The target is the small subunit of nitrite reductase (NADH), or possibly one domain of it.

Target sequence: MENNWIAIGHIDDIPLRGARCVKTPQGKIAVFRTAENEVFAIEDHCPHKGGPLSQGIVHGKAVTCPLHNWVISLESGKALGADEGAVATIDIRNEAGALSIRLTHQMMAAAE

Starting nanobody, numbered sequentially along its chain: QVQLQESGGGLVQAGGSLRLSCAASGTISGINAAGWYRQAPGKEREFVAAIFGSGGTSYADSVKGRFTISRDNAKNTVYLQMNSLKPEDTAVYYCAVAESGRGRGDLTLYWGQGTQVTVSS

Predicted structure:
Amino acid sequence: MENNWIAIGHIDDIPLRGARCVKTPQGKIAVFRTAENEVFAIEDHCPHKGGPLSQGIVHGKAVTCPLHNWVISLESGKALGADEGAVATIDIRNEAGALSIRLTHQMMAAAE
Amino acid sequence: QVQLQESGGGLVQAGGSLRLSCAASGTISGINAAGWYRQAPGKEREFVAAIFGSGGTSYADSVKGRFTISRDNAKNTVYLQMNSLKPEDTAVYYCAVAESGRGRGDLTLYWGQGTQVTVSS
């Protein structure tokens, strides 16, 4: 198991019920902050046609994709309701406001 | 486009000190967070230290009190001061930077190429 906690910034950089996109060589990660000041990280790629979830509407612990209104759980990355699909979740931690995400070895190995 | 280059590695006797530098080249808007990571032969890459835009820092337990991360925003450079070095600190050290772009607040994660640190007993 890889213990690669990558510092990305501070929770205050993310508006409540908002998100921040983190671009990595292997893809984009959406980091969300809920109205209750919780943070979640998932792939920034809607299961349906790749809409940017980081630009979606955050409500509770879910986000509605801006392109086709799929609702994705921030906790599980799974589509809610009748839809089928998921995005990968990324482990995230908040240490007194300091945010870090846990990248896989594959994501760490891509230098460009 | 940003590239990171580590420097300052080398061979040092146990108990010695080294200062690693991580210089960002190219156009950079700002360092939102930066960190140092290390990988010993046959082991997984592990977290060493991080510094955030606020100036806050975080350290792995194995290096607390011995290593200090800092940065110089004017030079877009991140440093790792390593004191009281031990043979178990031997590894390739990598820096990573989360750079903020303009506009929507997107972050881009960049990695350096690594610098070897070898601590002889």
């Amino acid at each position: 198991m890889e213990n690669n906690w990558i510092a990305i910034g501070h929770i205050d950089d993310i508006p409540l019920r908002g998100a921040r996109c983190v671009k990595t060589p292997q893809g984009k990660i959406a980091v969300f902050r809920t109205a209750e000041n919780e943070v979640f990280a998932i792939e920034d790629h809607c299961p349906h046609k790749g809409g940017p979830l980081s630009q979606g509407i955050v409500h509770g612990k879910a986000v509605t994709c801006p392109l086709h209104n799929w609702v994705i759980s921030l906790e599980s990355g799974k589509a809610l309701g009748a839809d089928e699909g998921a995005v990968a979740t990324i482990d995230i931690r908040n240490e007194a406001g300091a945010l870090s995400i846990r990248l896989t070895h594959q994501m760490m190995a891509a230098a460009e | 486009q940003v590239q990171l280059q580590e420097s300052g590695g080398g061979l040092v006797q146990a108990g010695g000190s080294l200062r690693l530098s991580c210089a960002a080249s190219g156009t950079i808007s700002g360092i939102n967070a930066a960190g140092w990571y290390r990988q010993a032969p046959g082991k997984e890459r592990e977290f060493v230290a991080a510094i955030f835009g606020s100036g806050g820092t975080s350290y792995a337990d194995s290096v607390k009190g011995r290593f200090t991360i800092s940065r110089d925003n004017a030079k877009n450079t991140v440093y790792l001061q390593m004191n009281s070095l031990k043979p178990e600190d031997t590894a390739v050290y990598y820096c990573a930077v989360a750079e903020s772009g303009r506009g929507r607040g997107d972050l881009t994660l960049y990695w350096g190429q690594g610098t070897q640190v070898t601590v002889s007993s």

None of these binders was made or assayed, so every structure and binding effect described here is a prediction.

## Candidate 1: N32I/F52I

With N32I/F52I, the modelled interaction stays about level with the start. Binder N32, in CDR1, hydrogen-bonds to the backbone of target I8. Isoleucine's side chain cannot do this and only grazes the surface. In CDR2, I52 keeps phenylalanine's contacts with target G9 and A98 but no longer reaches A7. The starting sequence remains the working design.

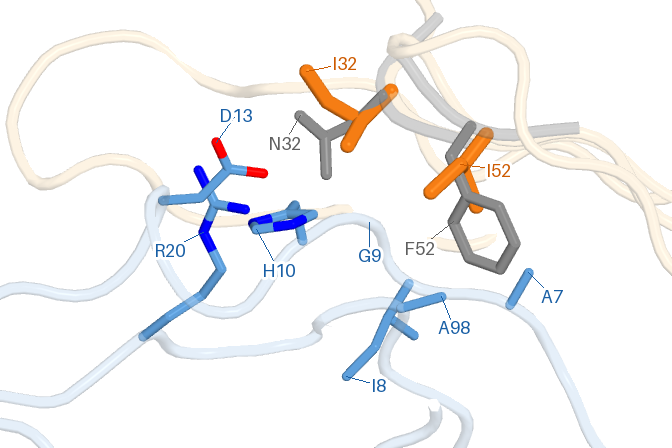
N32I/F52I beside target A7, I8, G9 and A98, with old side chains gray, new ones orange and target residues blue. Throughout, dashed lines are the polar contacts of just the one model drawn; the text counts only contacts that most of the models share.

## Candidate 2: G30R

G30R makes no appreciable difference to the prediction and is not kept. Neither glycine nor arginine at this CDR1 position holds a steady contact with the target, so the added charge has no evident partner there.

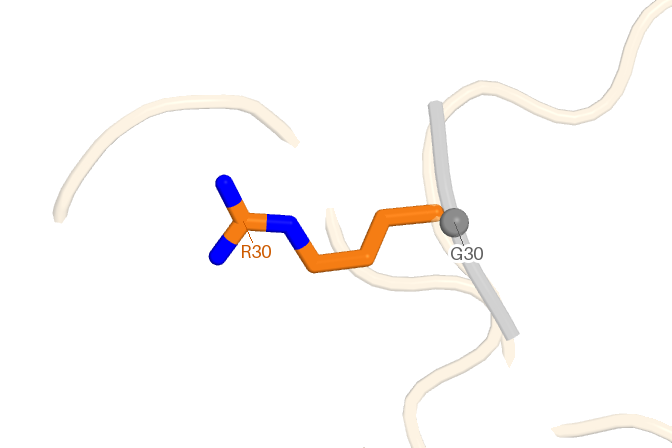
G30R, with no target residue close enough to be drawn.

## Candidate 3: F52V/L107F

F52V/L107F ties with the working design in the prediction and is dropped. Valine at 52 still meets target G9 and A98. In CDR3, F107 trades leucine's contact with target I8 for one with D13, while keeping R20, V22 and the backbone hydrogen bonds to C21 and K23. Nearby, binder D106 loses its salt bridge to target K23.

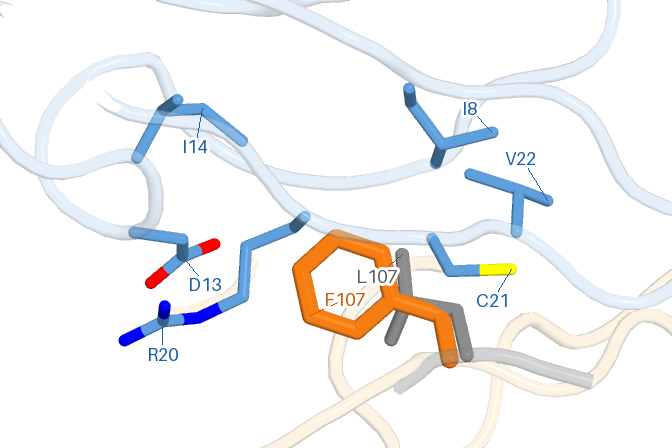
L107F among target I8, D13, R20, C21 and V22.

## Candidate 4: A50T/G105R

A50T/G105R brings a predicted loss, and the complex can no longer be modelled reliably. Binder A50, in CDR2, originally just brushes target A7, while the backbone of CDR3's G105 hydrogen-bonds to target R20. Threonine may crowd the first site, or arginine may be repelled at the second. Both are discarded.

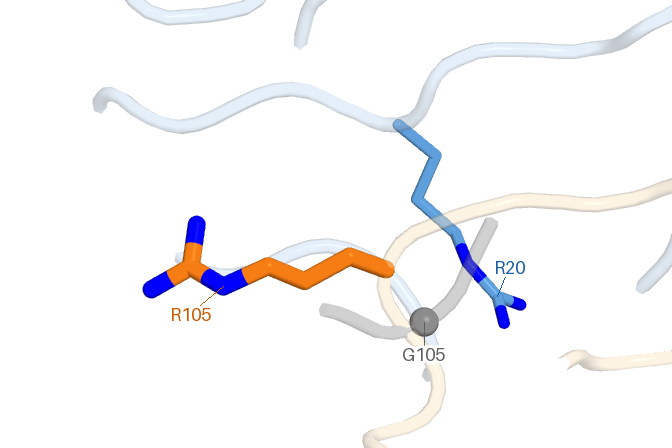
G105R beside target R20.

## Candidate 5: F52I

With F52I alone, the modelled interaction gets stronger, and this becomes the working design. The side chain gives up target A7, keeps G9 and A98, and adds H10. An aliphatic group seems to fit this stretch of target strand better than a flat ring. Candidate 1 had the same swap without the gain, which suggests that N32I cancelled it, probably by removing the hydrogen bond to target I8.

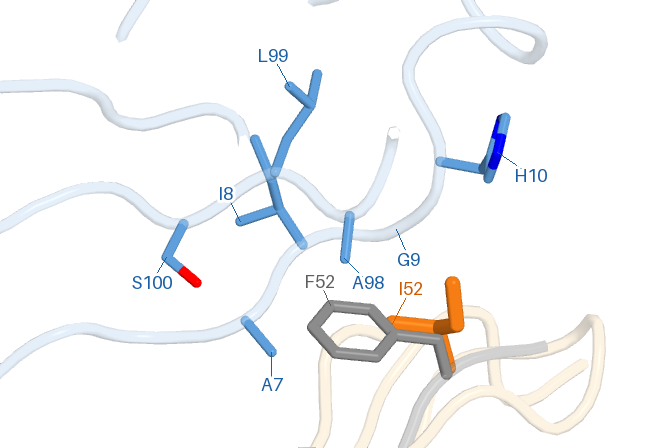
F52I against target A7, G9, H10 and A98.

## Candidate 6: I52P/S54G

I52P/S54G comes out far behind in the prediction, with no dependable binding geometry. Binder I52 had rested against target G9, H10 and A98, and S54 lightly touched H10. Proline restricts the backbone while glycine loosens it, so either could reshape CDR2. Neither is kept.

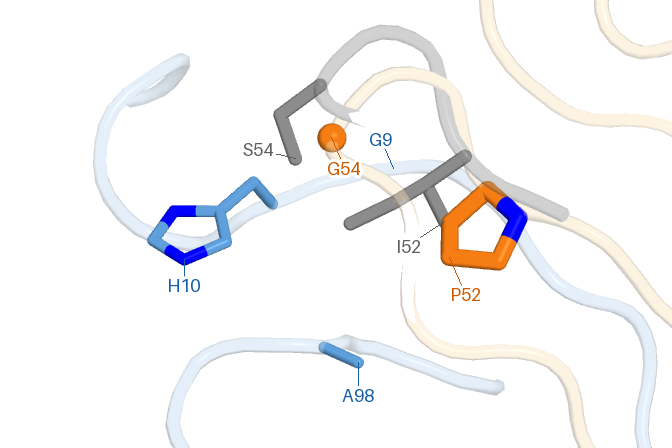
I52P/S54G near target G9, H10 and A98.

## Candidate 7: S54N/D106N

The prediction is essentially unchanged by S54N/D106N, and the working design stays. Asparagine at 54 skims target H10, as serine did. At 106, the neutral amide loses the salt bridge to target K23 and makes only slight contact with C21 and K23. That charge pair therefore appears dispensable.

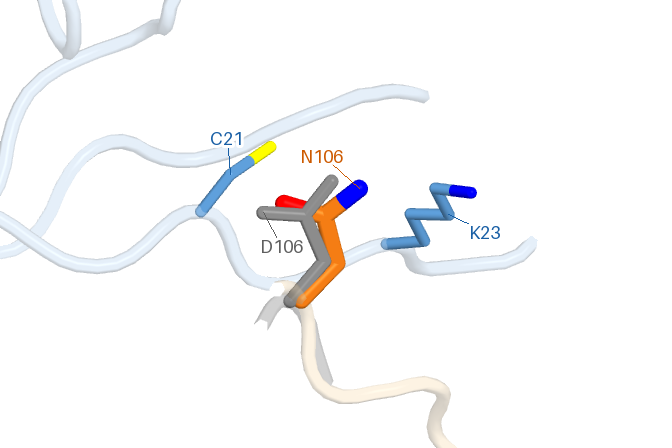
D106N beside target C21 and K23.

## Candidate 8: I52R/T108R

I52R/T108R produces a large predicted loss and leaves the binder's placement uncertain. One arginine replaces the nonpolar side chain against target G9, H10 and A98. The other replaces a CDR3 threonine lying against target K23, where like charges could repel. Either could account for the loss, and both are dropped.

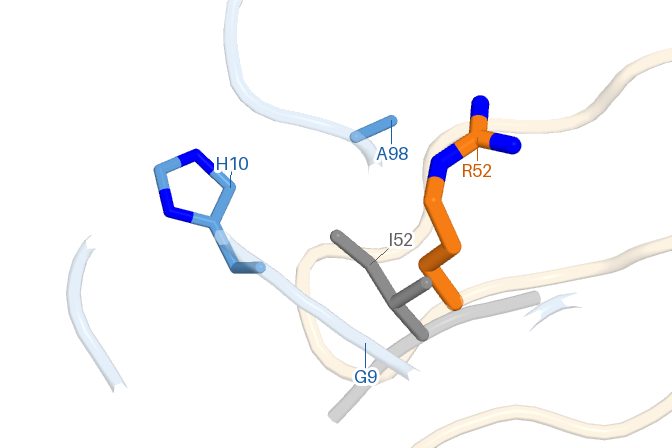
I52R near target G9, H10 and A98.

## Candidate 9: G53S/S58L

G53S/S58L comes out ahead in the prediction and joins the working design. Neither CDR2 position had a steady target contact before. Now S53 grazes target D13, and L58 lies against target E95 and A98. Leucine's added nonpolar surface is a plausible source of the gain, though the swaps are never tried apart.

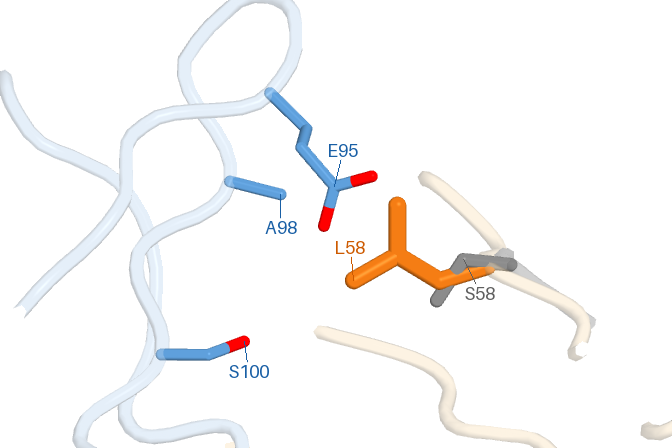
S58L beside target E95, A98 and S100.

## Candidate 10: D106M/L109Q

Under D106M/L109Q the modelled interaction gets much weaker, and no trustworthy arrangement emerges. Binder D106 had contacted target C21 and K23. L109, in CDR3, had nestled among target I6, V22 and T24, with its backbone hydrogen-bonded to K23. Placing a polar amide in that largely hydrophobic site is a likely cost, although methionine may contribute. The pair is discarded.

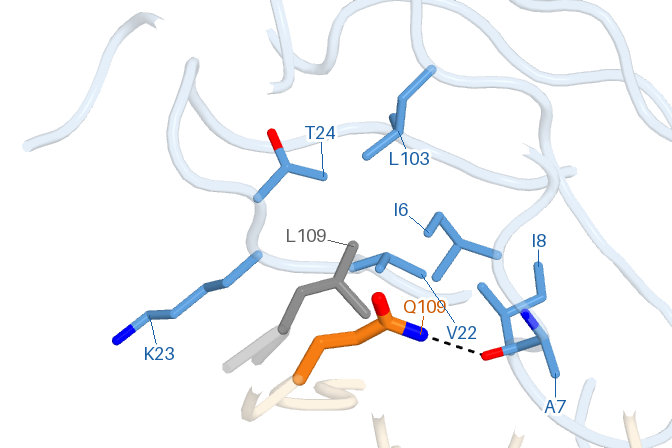
L109Q among target I6, V22, K23 and T24.

## Candidate 11: A50V/T108L

A50V/T108L also gives a large predicted loss, without a reliable model of the complex, and is dropped. Valine enlarges the alanine next to target A7, and leucine replaces the threonine against target K23. As in candidate 4, a branched side chain at 50 may lack room, but its effect cannot be separated from the accompanying swap.

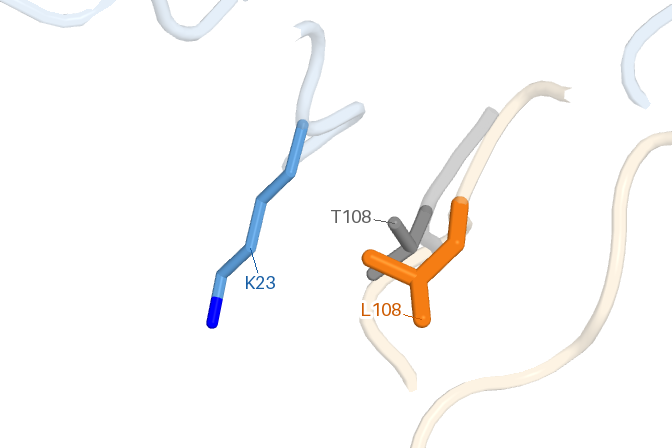
T108L beside target K23.

## Candidate 12: L58F/D106E

L58F/D106E falls far behind in the prediction and is not kept. Phenylalanine retains target A98 but loses leucine's contact with E95. Glutamate keeps aspartate's contacts with target C21 and K23 and forms a salt bridge to K23. The ring may fit poorly at 58, but these modest contact changes do not explain so large a drop.

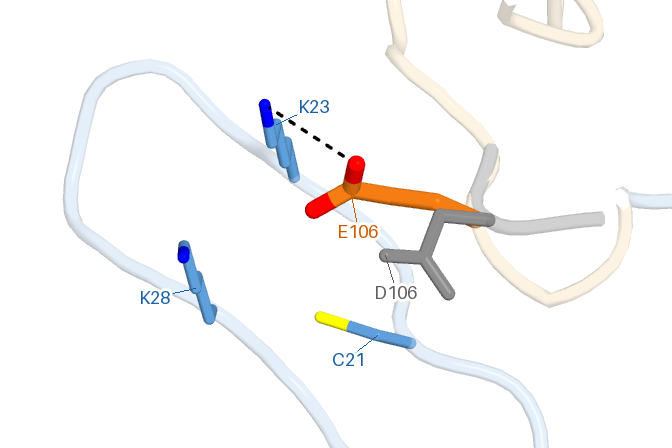
D106E near target C21, K23 and K28.

## Candidate 13: A98V/D106E

A98V/D106E yields a predicted gain, and both swaps enter the working design. Binder A98, in CDR3, only brushed target A7 and I8, whereas the larger valine settles against I8. E106 contacts target C21 and now forms its salt bridge with K28. In the framework, E44 and R45 gain hydrogen bonds to target N3 and N4, respectively.

D106E thus appears in both a loss and a gain. This points toward L58F as the problem in candidate 12 and A98V as a help here, though neither is isolated.

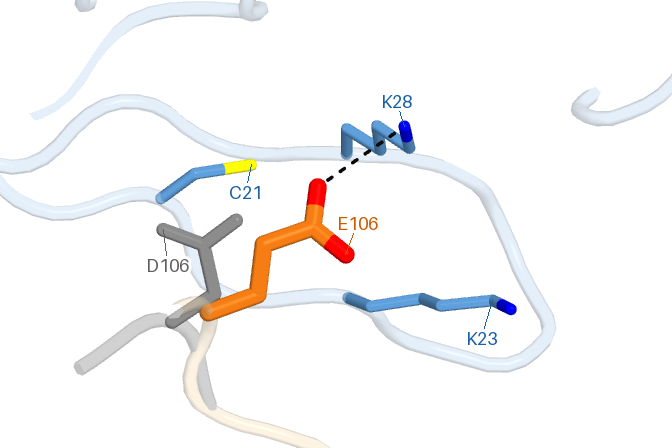
D106E with target C21, K23 and K28.

## Candidate 14: G103R/L107Y

G103R/L107Y leaves the modelled interaction about where it was and is not adopted. CDR3 position 103 has no steady target contact with either residue. Tyrosine preserves leucine's contacts and adds a hydrogen bond to target R20, and binder G105 gains a backbone bond to target C21. Binder N32, however, loses its hydrogen bonds to target I8 and D13, which may offset these additions.

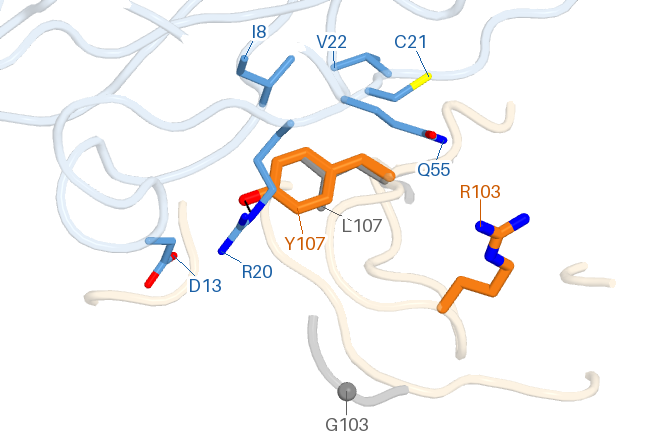
G103R/L107Y with target I8, D13, R20, C21 and V22.

## Candidate 15: L107Y

L107Y alone is likewise neutral in the prediction, so leucine stays. The ring lies against target R20 and V22, and the backbone bonds to C21 and K23 persist. Together with candidate 3, this suggests that the site accepts an aromatic side chain without rewarding it. Comparison with candidate 14 also implies that G103R does little.

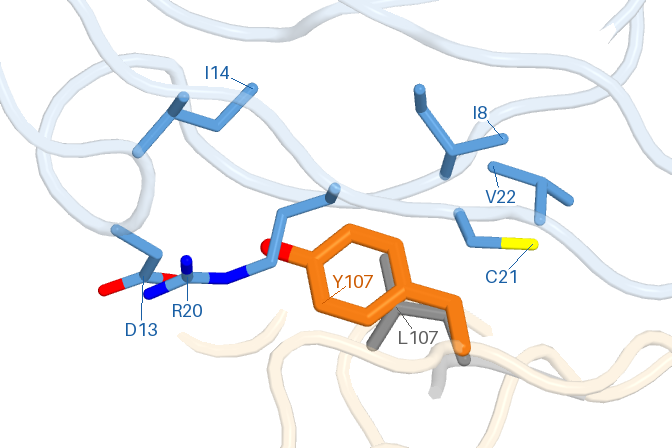
L107Y among target I8, R20, C21 and V22.

## Candidate 16: I52L/E106V

The modelled interaction gets stronger with I52L/E106V, which becomes the working design. Leucine covers the same target residues as isoleucine: G9, H10 and A98. Valine gives up target C21 and the salt bridge to K28 and instead rests against K23, whose long aliphatic stem can suit a nonpolar neighbor. Framework E44, E46 and F47 also gain contacts with target N4, E2 and W5, respectively. The credit cannot be divided between the swaps, but a charge at 106 again looks unnecessary.

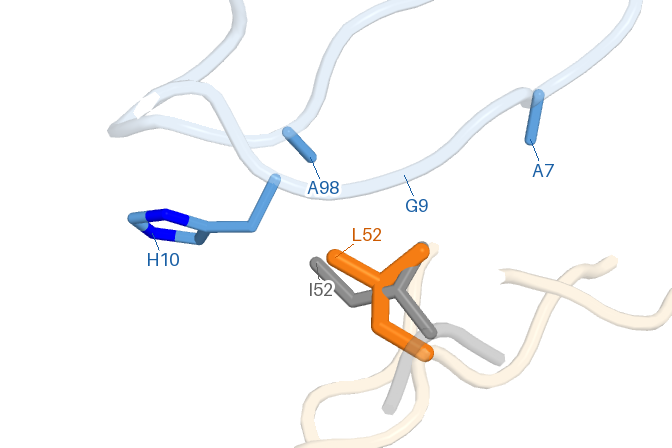
I52L against target G9, H10 and A98.

## Candidate 17: L52F/T108Y

L52F/T108Y causes a large predicted loss and is discarded. Phenylalanine again reaches target A7 instead of H10, and tyrosine contacts target K23 as threonine did. Framework E44 and F47 lose contacts near the target's N-terminus, so the bulky rings may shift the binder's seating. Candidate 5 already argues against phenylalanine at 52, and tyrosine may add to the cost.

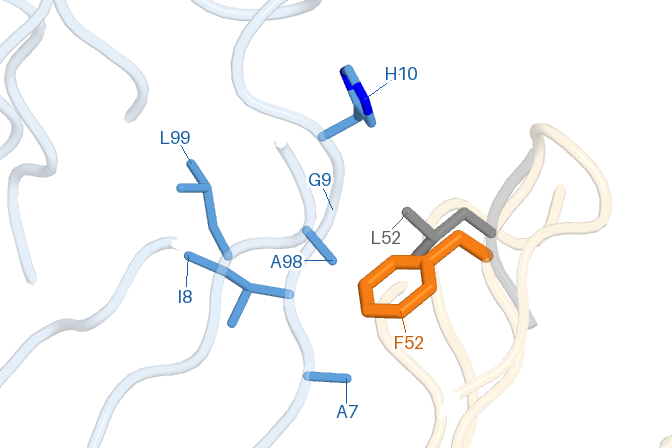
L52F beside target A7, G9, H10 and A98.

## Candidate 18: G105D/T108L

G105D/T108L comes out behind in the prediction and is not kept. Aspartate retains glycine's backbone bond to target C21 and adds a salt bridge to R20. L108 still touches target K23, but neighboring L109 loses target I6. Leucine at 108 may disturb the loop, or the loop may need glycine's flexibility at 105. In either case, the new salt bridge does not secure a gain.

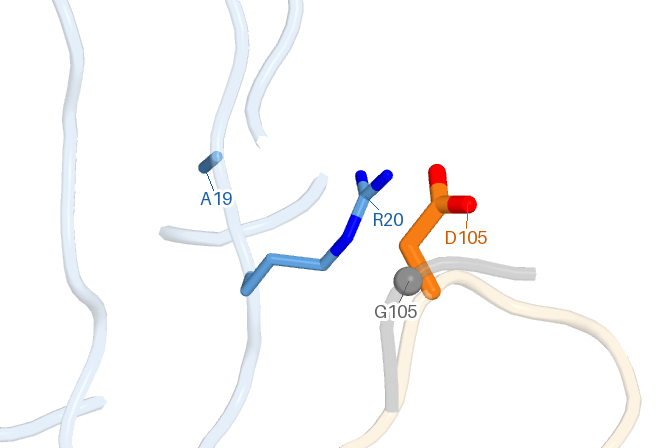
G105D beside target A19 and R20.

## Candidate 19: L107K

With L107K, the modelled interaction gets much weaker, and the swap is dropped. The backbone bonds to target C21 and K23 survive, but lysine loses leucine's contact with V22 and brings a positive charge close to R20. Several framework contacts also disappear. Since phenylalanine and tyrosine are tolerated here, charge repulsion and lost hydrophobic contact are likelier causes than size.

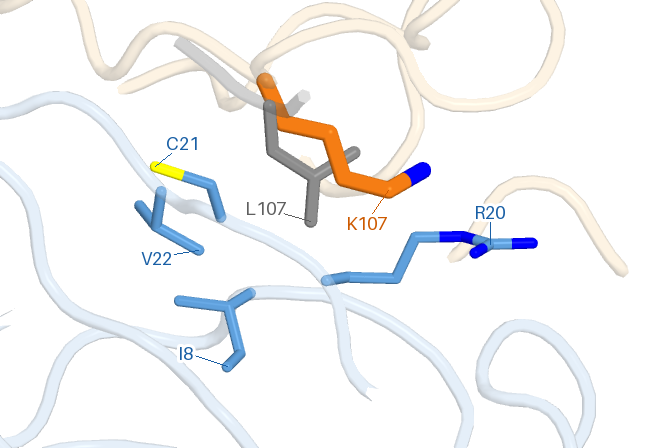
L107K among target I8, R20, C21 and V22.

## The resulting design

Candidate 16 is the best design overall, far ahead of the start in the prediction and with a confidently modelled interface. It carries F52L/G53S/S58L/A98V/D106V.

Final sequence: QVQLQESGGGLVQAGGSLRLSCAASGTISGINAAGWYRQAPGKEREFVAAILSSGGTLYADSVKGRFTISRDNAKNTVYLQMNSLKPEDTAVYYCAVVESGRGRGVLTLYWGQGTQVTVSS

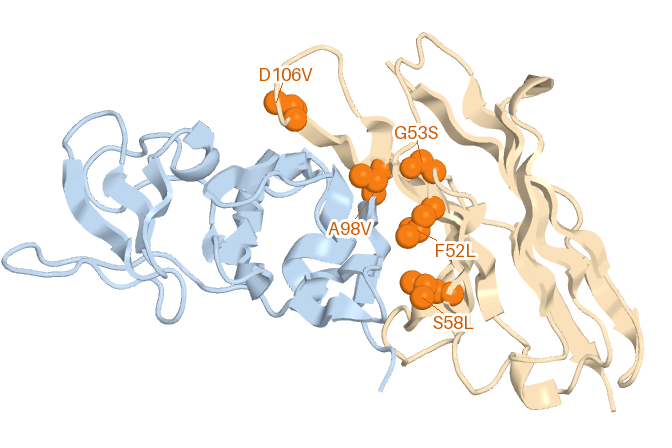
The whole final complex, with the target pale blue, the binder pale orange and side chains that differ from the start as orange spheres.

## What the predictions favor

The predictions favor backbone pairing supported by nonpolar side chains. Binder G105, L107 and L109 make backbone hydrogen bonds along target C21 to K23. Position 107 does well with leucine against target R20 and V22, and it tolerates aromatic rings. Leucine at 109, against target I6 and T24, is worth keeping, as is asparagine at 32 for its bond to the backbone of target I8.

Against target G9, H10 and A98, position 52 favors isoleucine or leucine over phenylalanine. The best design also has leucine at 58 against target A98, valine at 98 against target I8 and valine at 106 against target K23, although each arrived with another swap. The framework, never varied here, completes the interface: Y37 and W111 meet target I6, while residues 44 to 47 engage target E2 to W5.

The clearest thing to avoid is a positive charge at 107, beside target R20. Every replacement of binder A50, G105 or T108 accompanies a predicted loss, as do proline or arginine at 52, phenylalanine at 58 and glutamine at 109. These all come from paired swaps, so they call for caution more than firm rules. Extra salt bridges bring no dependable predicted benefit, and arginine at 30 or 103, with no steady target contact, adds nothing apparent.